Our target is probable plastid-lipid-associated protein 11, chloroplastic (PAP11), from Arabidopsis thaliana.

Its sequence is: CSIFANPAQRAKRKLLELISEEDRGLRTQKDPKKRDEIVNAIESMTVIGRSSITTDDSLSATWRLLWTTEKEQLFIIEKAGLFGTTAGDVLQVIDVNKRILNNVITFPPDGVFFVRSDIDIASPQRVNFRFNSAVLRGKNWELPLPPFGKGWFENVYMDGEIRVAKDIRGDYLIVDRAPYNWTESFV

We start from this 95-residue minibinder: SPETYLEQAKELLREAKELARQAVEEDRAGNYQEALLLYFQAIWKLWRALFELELALEQETDPSRREQLERLIKELEDKIREYLERARQLEEKLS

Backbone model:
């Protein structure tokens, strides 16, 4: 415990504590009061991050899901057991210089679902994206799926550890930097 | 709306049934790679239908309609398990 933690560090610690027992958001779906607490904490992070540039090269990383409100992603995580597996890490893999984003859901030991997107930087904090392809992959097979969609997200706070985002649909995303790099050839 | 979600689920279910029919035909013909991919395409459609039904259930307040939606959800889950079991067997044959 740091007795000299500044207000930003305290707000960050509170946010991370609030989401730590939420099962990446599955529990939050059933608890509107908890959702409001987390959203209020996200607004505090938004204020702290205001005026920062969150779309520079430091955005390039493998980001790992800590918490979200996005219903389809949560449904995939929740229902992985129907397929005899569990959802592993859920990732956003971003390379700003190459202008790519891969949204990835892993299903150990061999399964992966990922969506390839093109991105462009719309403002200091906003990224536009367009899905261009999607793939479901098993041990010895691969199934291309029709992609669709476009949108934007804004990174309202980013530091060396975490990123907090909101998107065009009003959903929230909190991720941390994974201690590894994910690539499509890594199956 | 609940009606929109239900309509989307019905279309996805129709598509899944056709894919599953094709998967069975390929399976019976010994075309296991083709069957495997068709089963997973069907499973994917069923899963998307299941998601739409869960959204419909979330908005439905009438107990009788909620029960009917829950039964349909259960039936789709059972169908997913059935097709996945066969798909996993085909994976083993092709490995």
């Amino acid at each position: 415990c740091s007795i000299f933690a500044n207000p930003a560090q305290r707000a960050k610690r509170k946010l991370l504590e609030l989401i730590s027992e939420e099962d990446r958001g599955l529990r939050t779906q059933k608890d509107p009061k908890k959702r409001d607490e987390i959203v209020n904490a996200i607004e505090s992070m938004t204020v702290i991050g205001r005026s920062s540039i969150t779309t520079d090269d430091s955005l390039s990383a493998t980001w790992r899901l800590l918490w979200t409100t996005e219903k389809e992603q949560l449904f995939i995580i929740e229902k992985a057991g129907l397929f005899g597996t569990t959802a592993g890490d859920v990732l956003q893999v971003i390379d700003v210089n190459k202008r790519i984003l891969n949204n990835v859901i892993t299903f150990p030991p061999d399964g992966v679902f990922f969506v390839r997107s093109d991105i462009d930087i719309a403002s200091p904090q906003r990224v536009n994206f367009r899905f261009n392809s999607a793939v479901l992959r098993g041990k010895n097979w691969e199934l291309p799926l029709p992609p669709f969609g476009k949108g934007w997200f804004e990174n309202v706070y980013m530091d060396g550890e975490i990123r907090v985002a909101k998107d065009i649909r009003g959903d929230y995303l909190i991720v941390d930097r994974a201690p590894y790099n994910w690539t499509e050839s890594f199956v | 709306s609940p009606e929109t979600y239900l309509e989307q689920a019905k279309e996805l279910l129709r598509e899944a049934k056709e894919l599953a029919r094709q998967a069975v035909e390929e399976d019976r013909a010994g075309n296991y790679q083709e069957a495997l991919l068709l089963y997973f395409q069907a499973i994917w459609k069923l899963w998307r239908a299941l998601f739409e039904l869960e959204l419909a259930l979330e908005q439905e307040t009438d107990p009788s309609r909620r029960e009917q939606l829950e039964r349909l959800i259960k039936e789709l889950e059972d169908k997913i398990r059935e097709y996945l079991e066969r798909a996993r067997q085909l994976e083993e044959k092709l490995s």

Every structure and every effect on binding here comes from computed models of the complex, not from measurement.

Our first mutant makes two replacements in the binder, Glu54→Ile and Ile80→Asp. Glu54 lies against the target's Phe75 and forms a salt bridge with its Lys79, while Ile80 meets its Phe83. With these replacements, the complex is predicted to hold about as before. Both new side chains keep their aromatic neighbours, but the salt bridge goes. New contacts elsewhere, including binder Arg81 with target Phe83, may compensate. We keep the starting design.

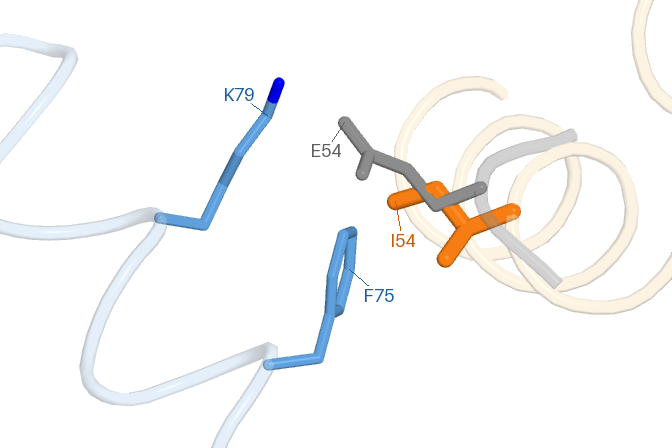
Glu54→Ile beside target Phe75 and Lys79, with the old side chain gray, the new one orange and target residues blue. These views use one predicted model apiece and draw its polar contacts as dashes; some don't hold up in repeat predictions, and the text doesn't count them.

Next come Trp47→Phe and Arg81→Trp. Trp47, on the binder's second helix, sits among target Phe75, Ile76, Lys79 and Phe83; Arg81, on the third, just grazes target Leu82. When we examine predicted binding, the result is a gain, and we carry both forward. Phe47 keeps the same partners, and Trp81 rests on target Leu82. The smaller ring may fit more comfortably, though either replacement could be responsible.

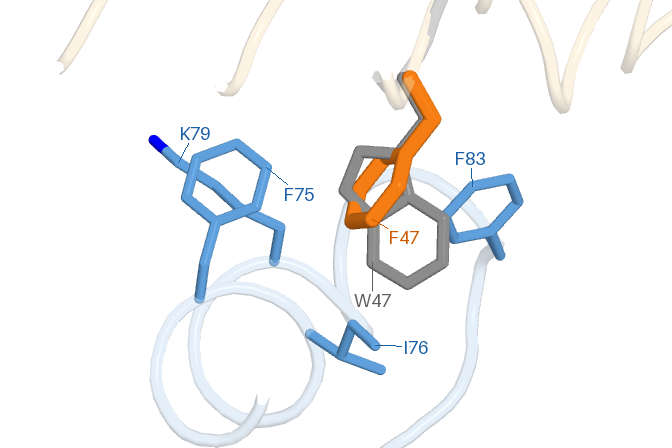
Trp47→Phe among target Phe75, Ile76, Lys79 and Phe83.

Now take Phe40→Lys and Ser95→Ile. Phe40 leans on target Trp141, and Ser95, at the binder's tip, brushes target Lys139 and Asn140. This mutant is predicted to reduce affinity slightly, so we leave it. Lys40 reaches target Trp141 and Leu143, but binder Leu36, Leu37 and Gln41 lose their contacts there. A charge may be unwelcome on this hydrophobic patch.

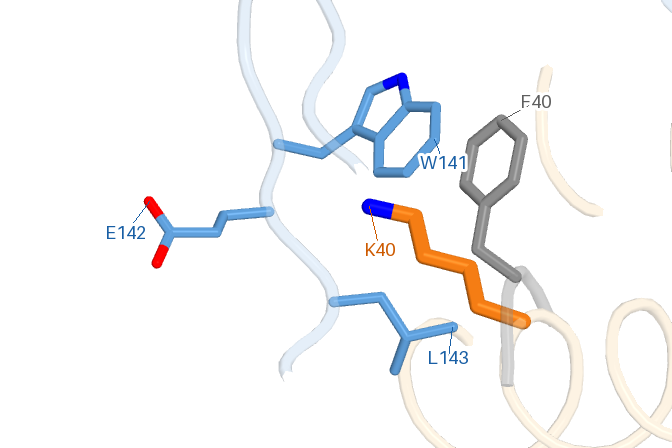
Phe40→Lys near target Trp141, Glu142 and Leu143.

What about Gln33→Leu with Trp81→Arg? Gln33 hardly reaches target Trp141, while Trp81 covers target Leu82. Owing to this pair, the modelled complex strengthens slightly, giving a new best design so far. Leu33 finds no lasting partner, Arg81 still meets target Leu82, and binder Ile80 gains contact with target Phe83. So the tryptophan at 81 looks dispensable.

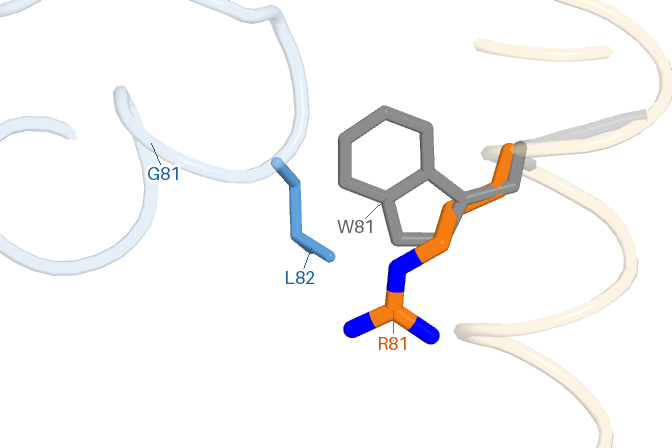
Trp81→Arg beside target Gly81 and Leu82.

We turn to Phe51→Ile and Leu84→Phe. Phe51 lies across target Lys71, Glu72 and Phe75, and Leu84 touches target Phe83. Predicted binding shows a large loss relative to the best design so far. Ile51 no longer reaches target Lys71. Phe84 keeps target Phe83, but binder Ile43 and Phe47 lose it. Removing a flat ring at 51, crowding at 84, or both could be the cause.

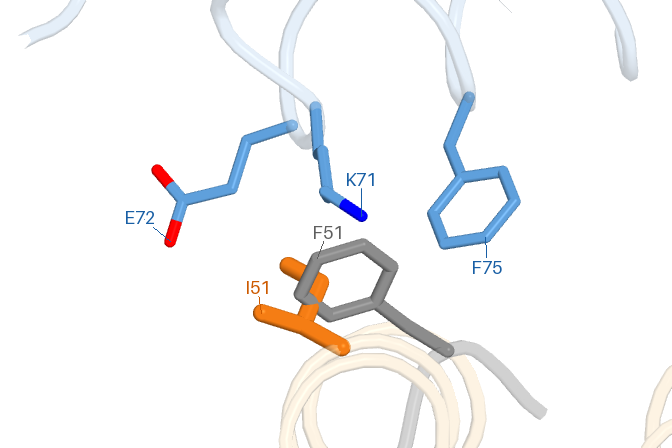
Phe51→Ile beside target Lys71, Glu72 and Phe75.

Consider Leu33→Gln and Phe47→Tyr. Leu33 has no regular partner, while Phe47 nestles among target Phe75, Ile76, Lys79 and Phe83. This mutant sharply lowers the expected affinity. Gln33 skims target Trp141, and Tyr47 keeps the ring's neighbours while adding hydrogen bonds to the backbone of target Phe75 and Ile76. Perhaps those bonds cannot repay the cost of taking a hydroxyl out of water.

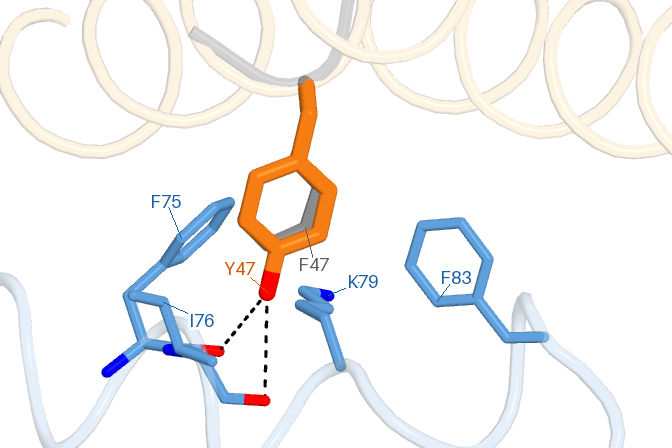
Phe47→Tyr among target Phe75, Ile76, Lys79 and Phe83.

Here Leu33→Gln is paired with Lys45→Gln, and neither old residue steadily touches the target. With this pair, the predicted complex strengthens, and we keep both. Gln33 only skims target Trp141 and Gln45 has no partner, so the contacts don't explain the gain. It does point to Tyr47 as the likely trouble in the previous mutant.

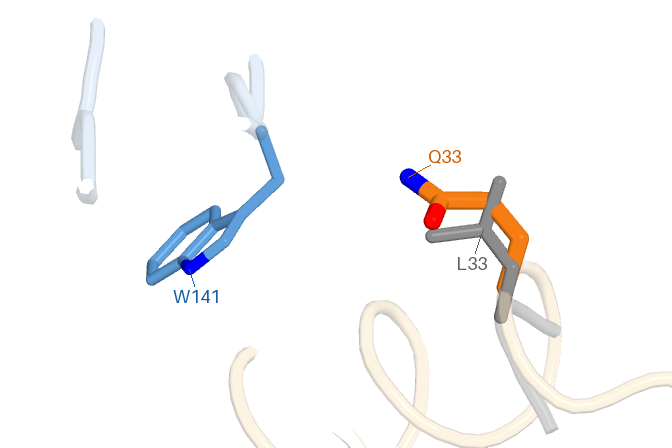
Leu33→Gln near target Trp141.

Now we try Phe47→Leu and Arg81→Leu. Phe47 spans target Phe75, Ile76, Lys79 and Phe83, and Arg81 lies along target Leu82. For computed binding, the result is a large loss. Leu81 keeps its partner, but Leu47 retains only target Phe83, and binder Ile80 loses its contacts too. Leucine probably lacks the breadth to fill the ring's place.

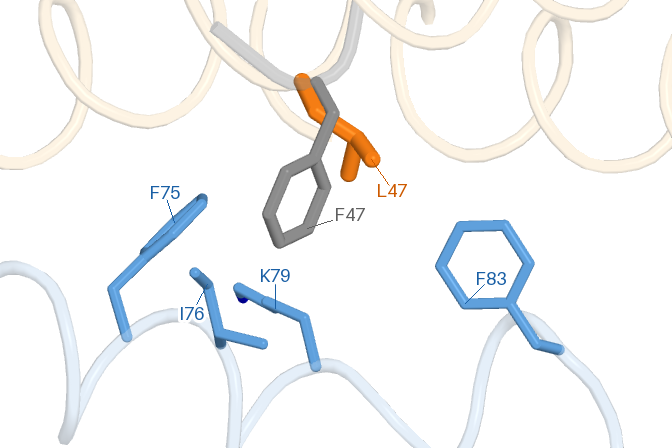
Phe47→Leu with target Phe75, Ile76, Lys79 and Phe83.

The next mutant carries Gln45→Lys and Arg88→Trp. Gln45 has no steady contact, and Arg88 only brushes target Phe83. The change is predicted to be roughly neutral for affinity, and we don't adopt it. Trp88 settles against target Phe83, and the binder's tail engages target Lys139 and Asn140. However, binder Ile80 lets go of target Leu82 and Phe83, so the effects may cancel.

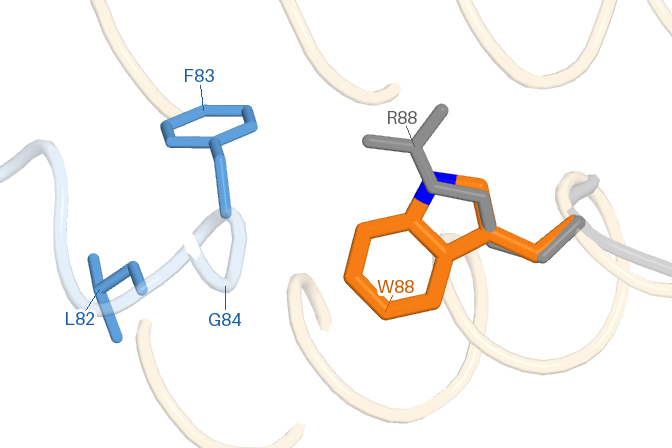
Arg88→Trp near target Leu82, Phe83 and Gly84.

Suppose we combine Gln45→Lys with Phe51→Trp. Gln45 lacks a partner, while Phe51 meets target Lys71, Glu72 and Phe75. Owing to these replacements, the modelled complex weakens. Trp51 has the same neighbours, but binder Glu54 loses its salt bridge to target Lys79. The larger ring may disturb the local fit.

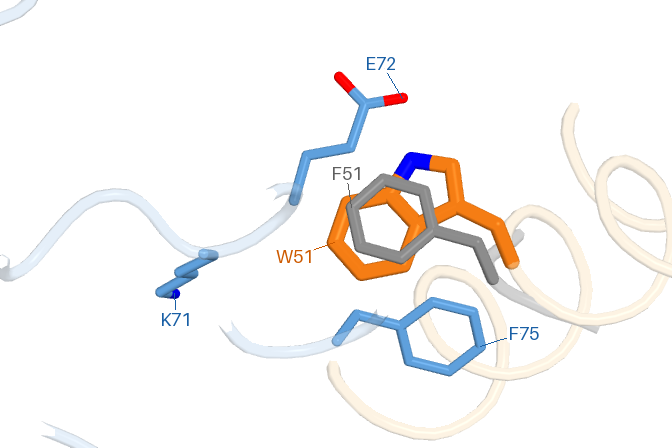
Phe51→Trp beside target Lys71, Glu72 and Phe75.

Then we have Phe47→Glu and Phe51→Asp. Together the old rings cover the target's helical surface from Lys71 to Phe83. Predicted binding falls far below that of the best design so far. The binder can no longer be placed reliably, so we cannot read new contacts. Presumably, swapping both rings for acids removes the hydrophobic centre of the interface.

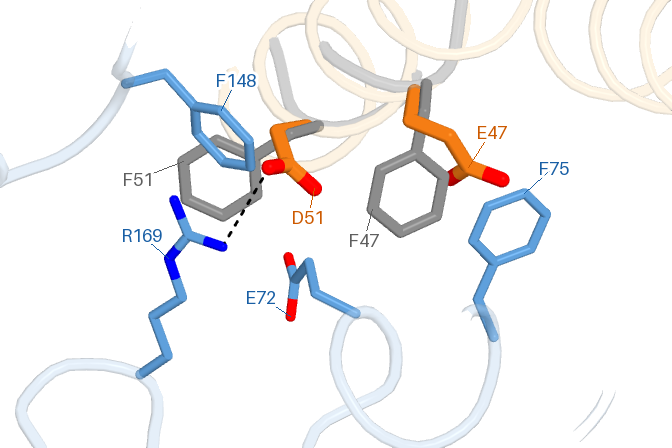
Phe51→Asp and Phe47→Glu, with the old binder overlaid on the new pose, and target Glu72, Phe75, Phe148 and Arg169.

Let's look at Phe40→Leu with Gln45→Lys. Phe40 rests against target Trp141, and Gln45 has no regular contact. This mutant slightly enhances predicted affinity and becomes the best design so far. Leu40 still meets target Trp141, binder Leu37 loses it, and Lys45 remains unengaged. Nothing in these contacts clearly accounts for the gain.

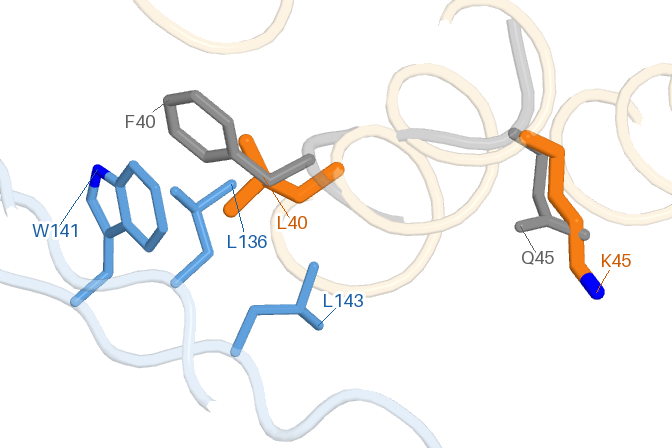
Phe40→Leu and Gln45→Lys, with target Leu136, Trp141 and Leu143.

Three replacements now come together: Val24→Lys, Leu40→Phe and Leu84→Met. Val24, on the first helix, has no target partner; Leu40 touches target Trp141, and Leu84 target Phe83. The computed complex stays about as strong, so none is retained. Phe40 and Met84 keep those partners, and Lys24 finds none. Binder Arg88 gains a hydrogen bond to the backbone of target Phe83 as binder Ile80 leaves that residue, perhaps an even trade.

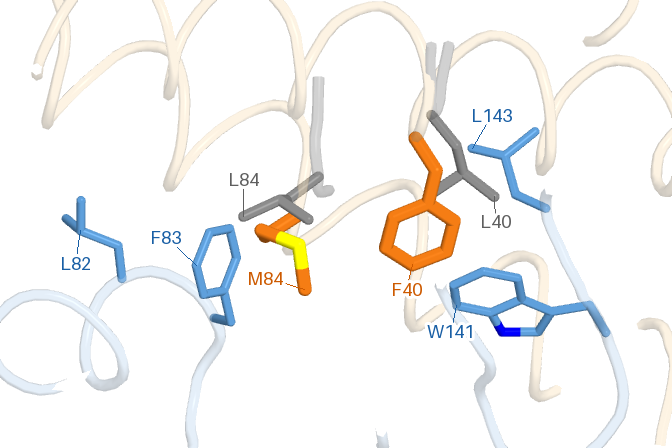
Leu40→Phe and Leu84→Met, with target Leu82, Phe83, Trp141 and Leu143.

How about Leu36→Met with Leu40→Phe? Leu36 scarcely reaches target Trp141, whereas Leu40 sits against it. In predicted binding, we get a slight loss. Yet Met36, Phe40 and binder Leu37 all now contact that tryptophan. The contacts don't explain the loss, but they suggest that surrounding this ring more fully is not enough to help.

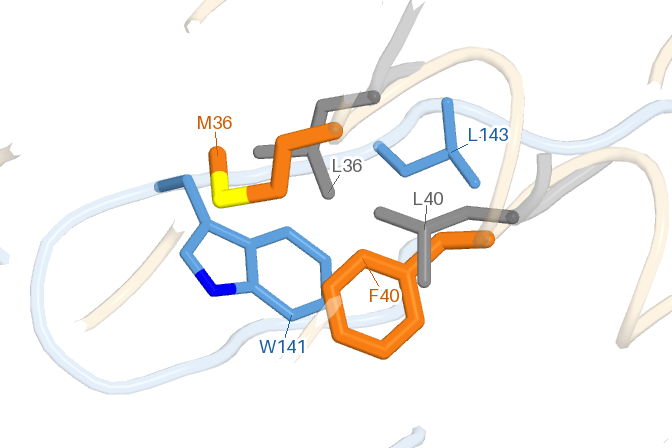
Leu40→Phe and Leu36→Met near target Trp141 and Leu143.

We move to Leu40→Trp and Glu54→Gln. Leu40 contacts target Trp141, while Glu54 touches target Phe75 and pairs with target Lys79. Expected affinity is about unchanged, and we keep neither. Trp40 extends to target Phe83 and Leu136 as well, while Gln54 keeps target Phe75 but gives up the salt bridge. These effects may offset each other, or both may be small.

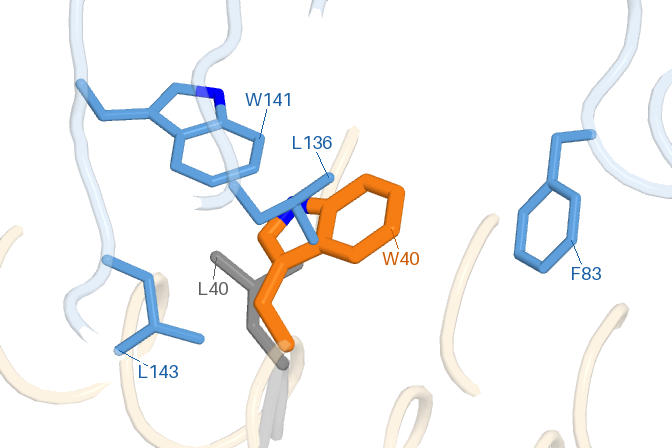
Leu40→Trp among target Phe83, Leu136, Trp141 and Leu143.

Next are Gln33→Tyr and Arg88→Tyr, at positions that currently make no consistent target contact. With both tyrosines, the modelled complex holds much as before, and we pass over them. Tyr33 grazes target Asn140, Trp141 and Glu142, and Tyr88 hydrogen-bonds to the backbone of target Phe83. Such contacts at the rim probably add little.

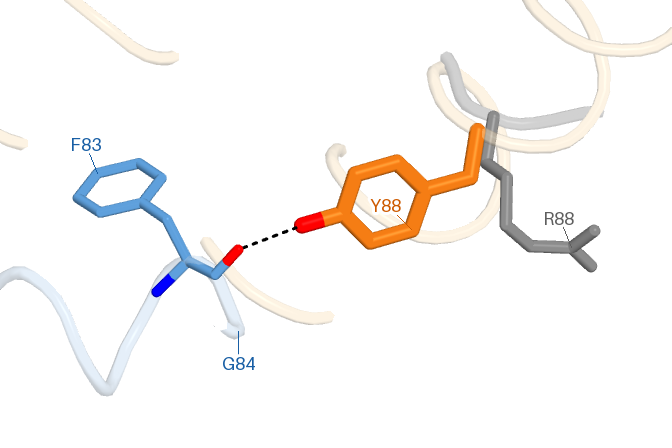
Arg88→Tyr beside target Phe83 and Gly84.

Now consider Arg48→Trp alone. Arg48, on the second helix, has no stable target partner. For predicted binding, the result is a gain, and we carry it forward. Trp48 lies against target Glu72 and Ile76, probably burying surface that was left uncovered. The gain comes even though binder Glu54 leaves target Phe75 and approaches the like-charged target Glu78.

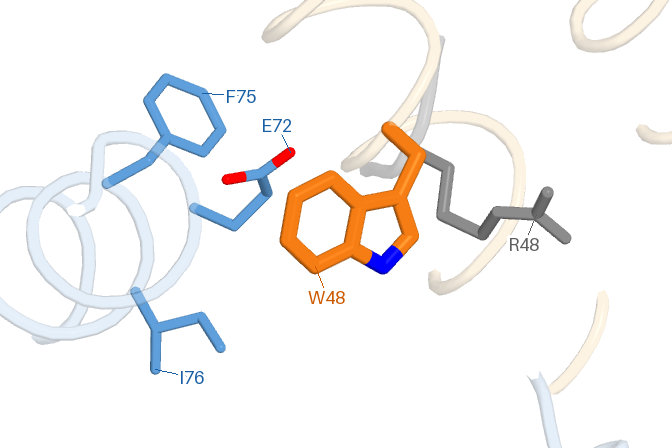
Arg48→Trp beside target Glu72, Phe75 and Ile76.

Another mutant combines Leu40→Phe, Trp48→Arg and Ala87→Leu. Leu40 meets target Trp141, Trp48 covers target Glu72 and Ile76, and Ala87 has no partner. Predicted affinity drops steeply. Phe40 adds target Leu143, but neither Arg48 nor Leu87 engages the target. Losing the tryptophan probably contributes, and a bulkier residue at 87 might also strain the binder's own packing.

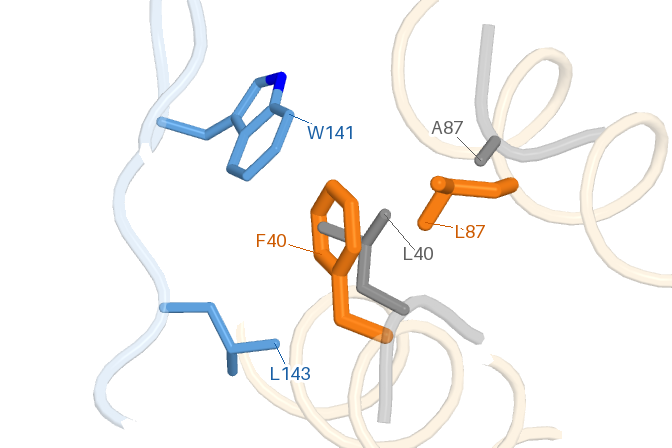
Leu40→Phe and Ala87→Leu, with target Trp141 and Leu143.

Take Trp44→Leu with Trp48→Asn. Trp44 sits among target Phe113, Leu136 and Leu145, and Trp48 against target Glu72 and Ile76. Owing to these replacements, the predicted complex weakens. Leu44 keeps the target's leucines but misses its Phe113, and Asn48 makes no lasting contact. Both side chains may simply be too short, though we cannot separate their effects.

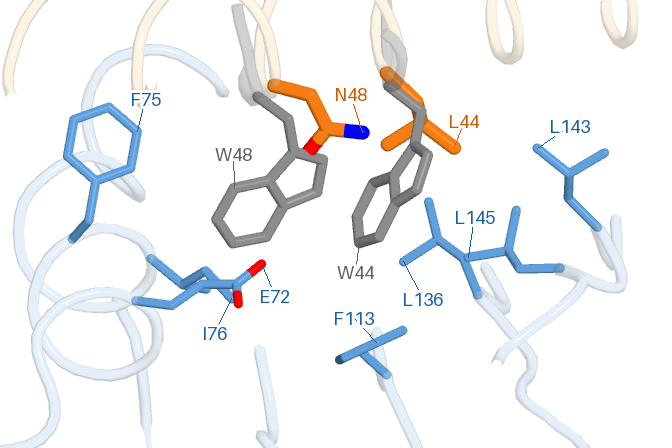
Trp44→Leu and Trp48→Asn, with target Glu72, Ile76, Phe113, Leu136 and Leu145 among the residues drawn.

The best design overall is therefore the one that gained Trp48. It differs from the start by Phe40→Leu, Trp47→Phe and Arg48→Trp, and it is predicted to bind far better, with a confidently modelled interface.

Here is its sequence: SPETYLEQAKELLREAKELARQAVEEDRAGNYQEALLLYLQAIWKLFWALFELELALEQETDPSRREQLERLIKELEDKIREYLERARQLEEKLS

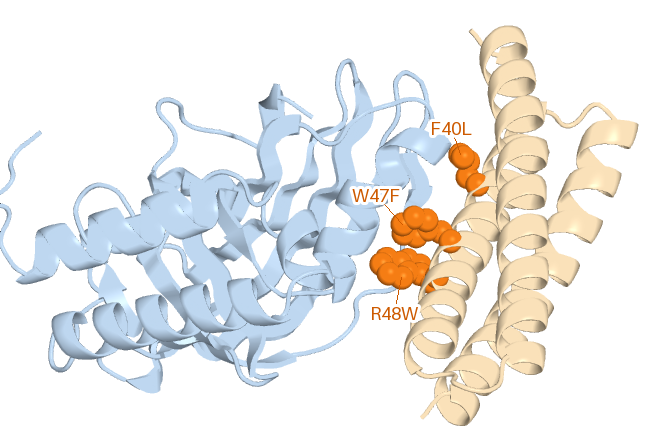
The whole final complex, with the target pale blue, the binder pale orange and side chains that differ from the start as orange spheres.

So what does PAP11 want from a binder? The predictions favor an aromatic face on the binder's second helix. Phenylalanines at 47 and 51 cover the target's helical surface around Phe75, and tryptophan at 44 reaches target Phe113, Leu136 and Leu145. Tryptophan at 48, the only replacement tested alone, extends that face over target Glu72 and Ile76.

Around this centre, the models favor a hydrophobic residue at binder position 40 against target Trp141, and leucine is enough. Binder Ile43, Ile80 and Leu84 surround target Phe83. Binder Glu58 pairs with target Lys71, and binder Glu54 and Glu77 with target Lys79, although the Glu54 bridge appears expendable.

As for what to avoid, remember that the evidence comes from combined replacements. The predictions disfavor acids at binder positions 47 and 51, tyrosine or leucine at 47, isoleucine or tryptophan at 51, and giving up the rings at 44 and 48. Extra contacts at the rim bring little predicted benefit. What the models favor is a ring of suitable size at each central position.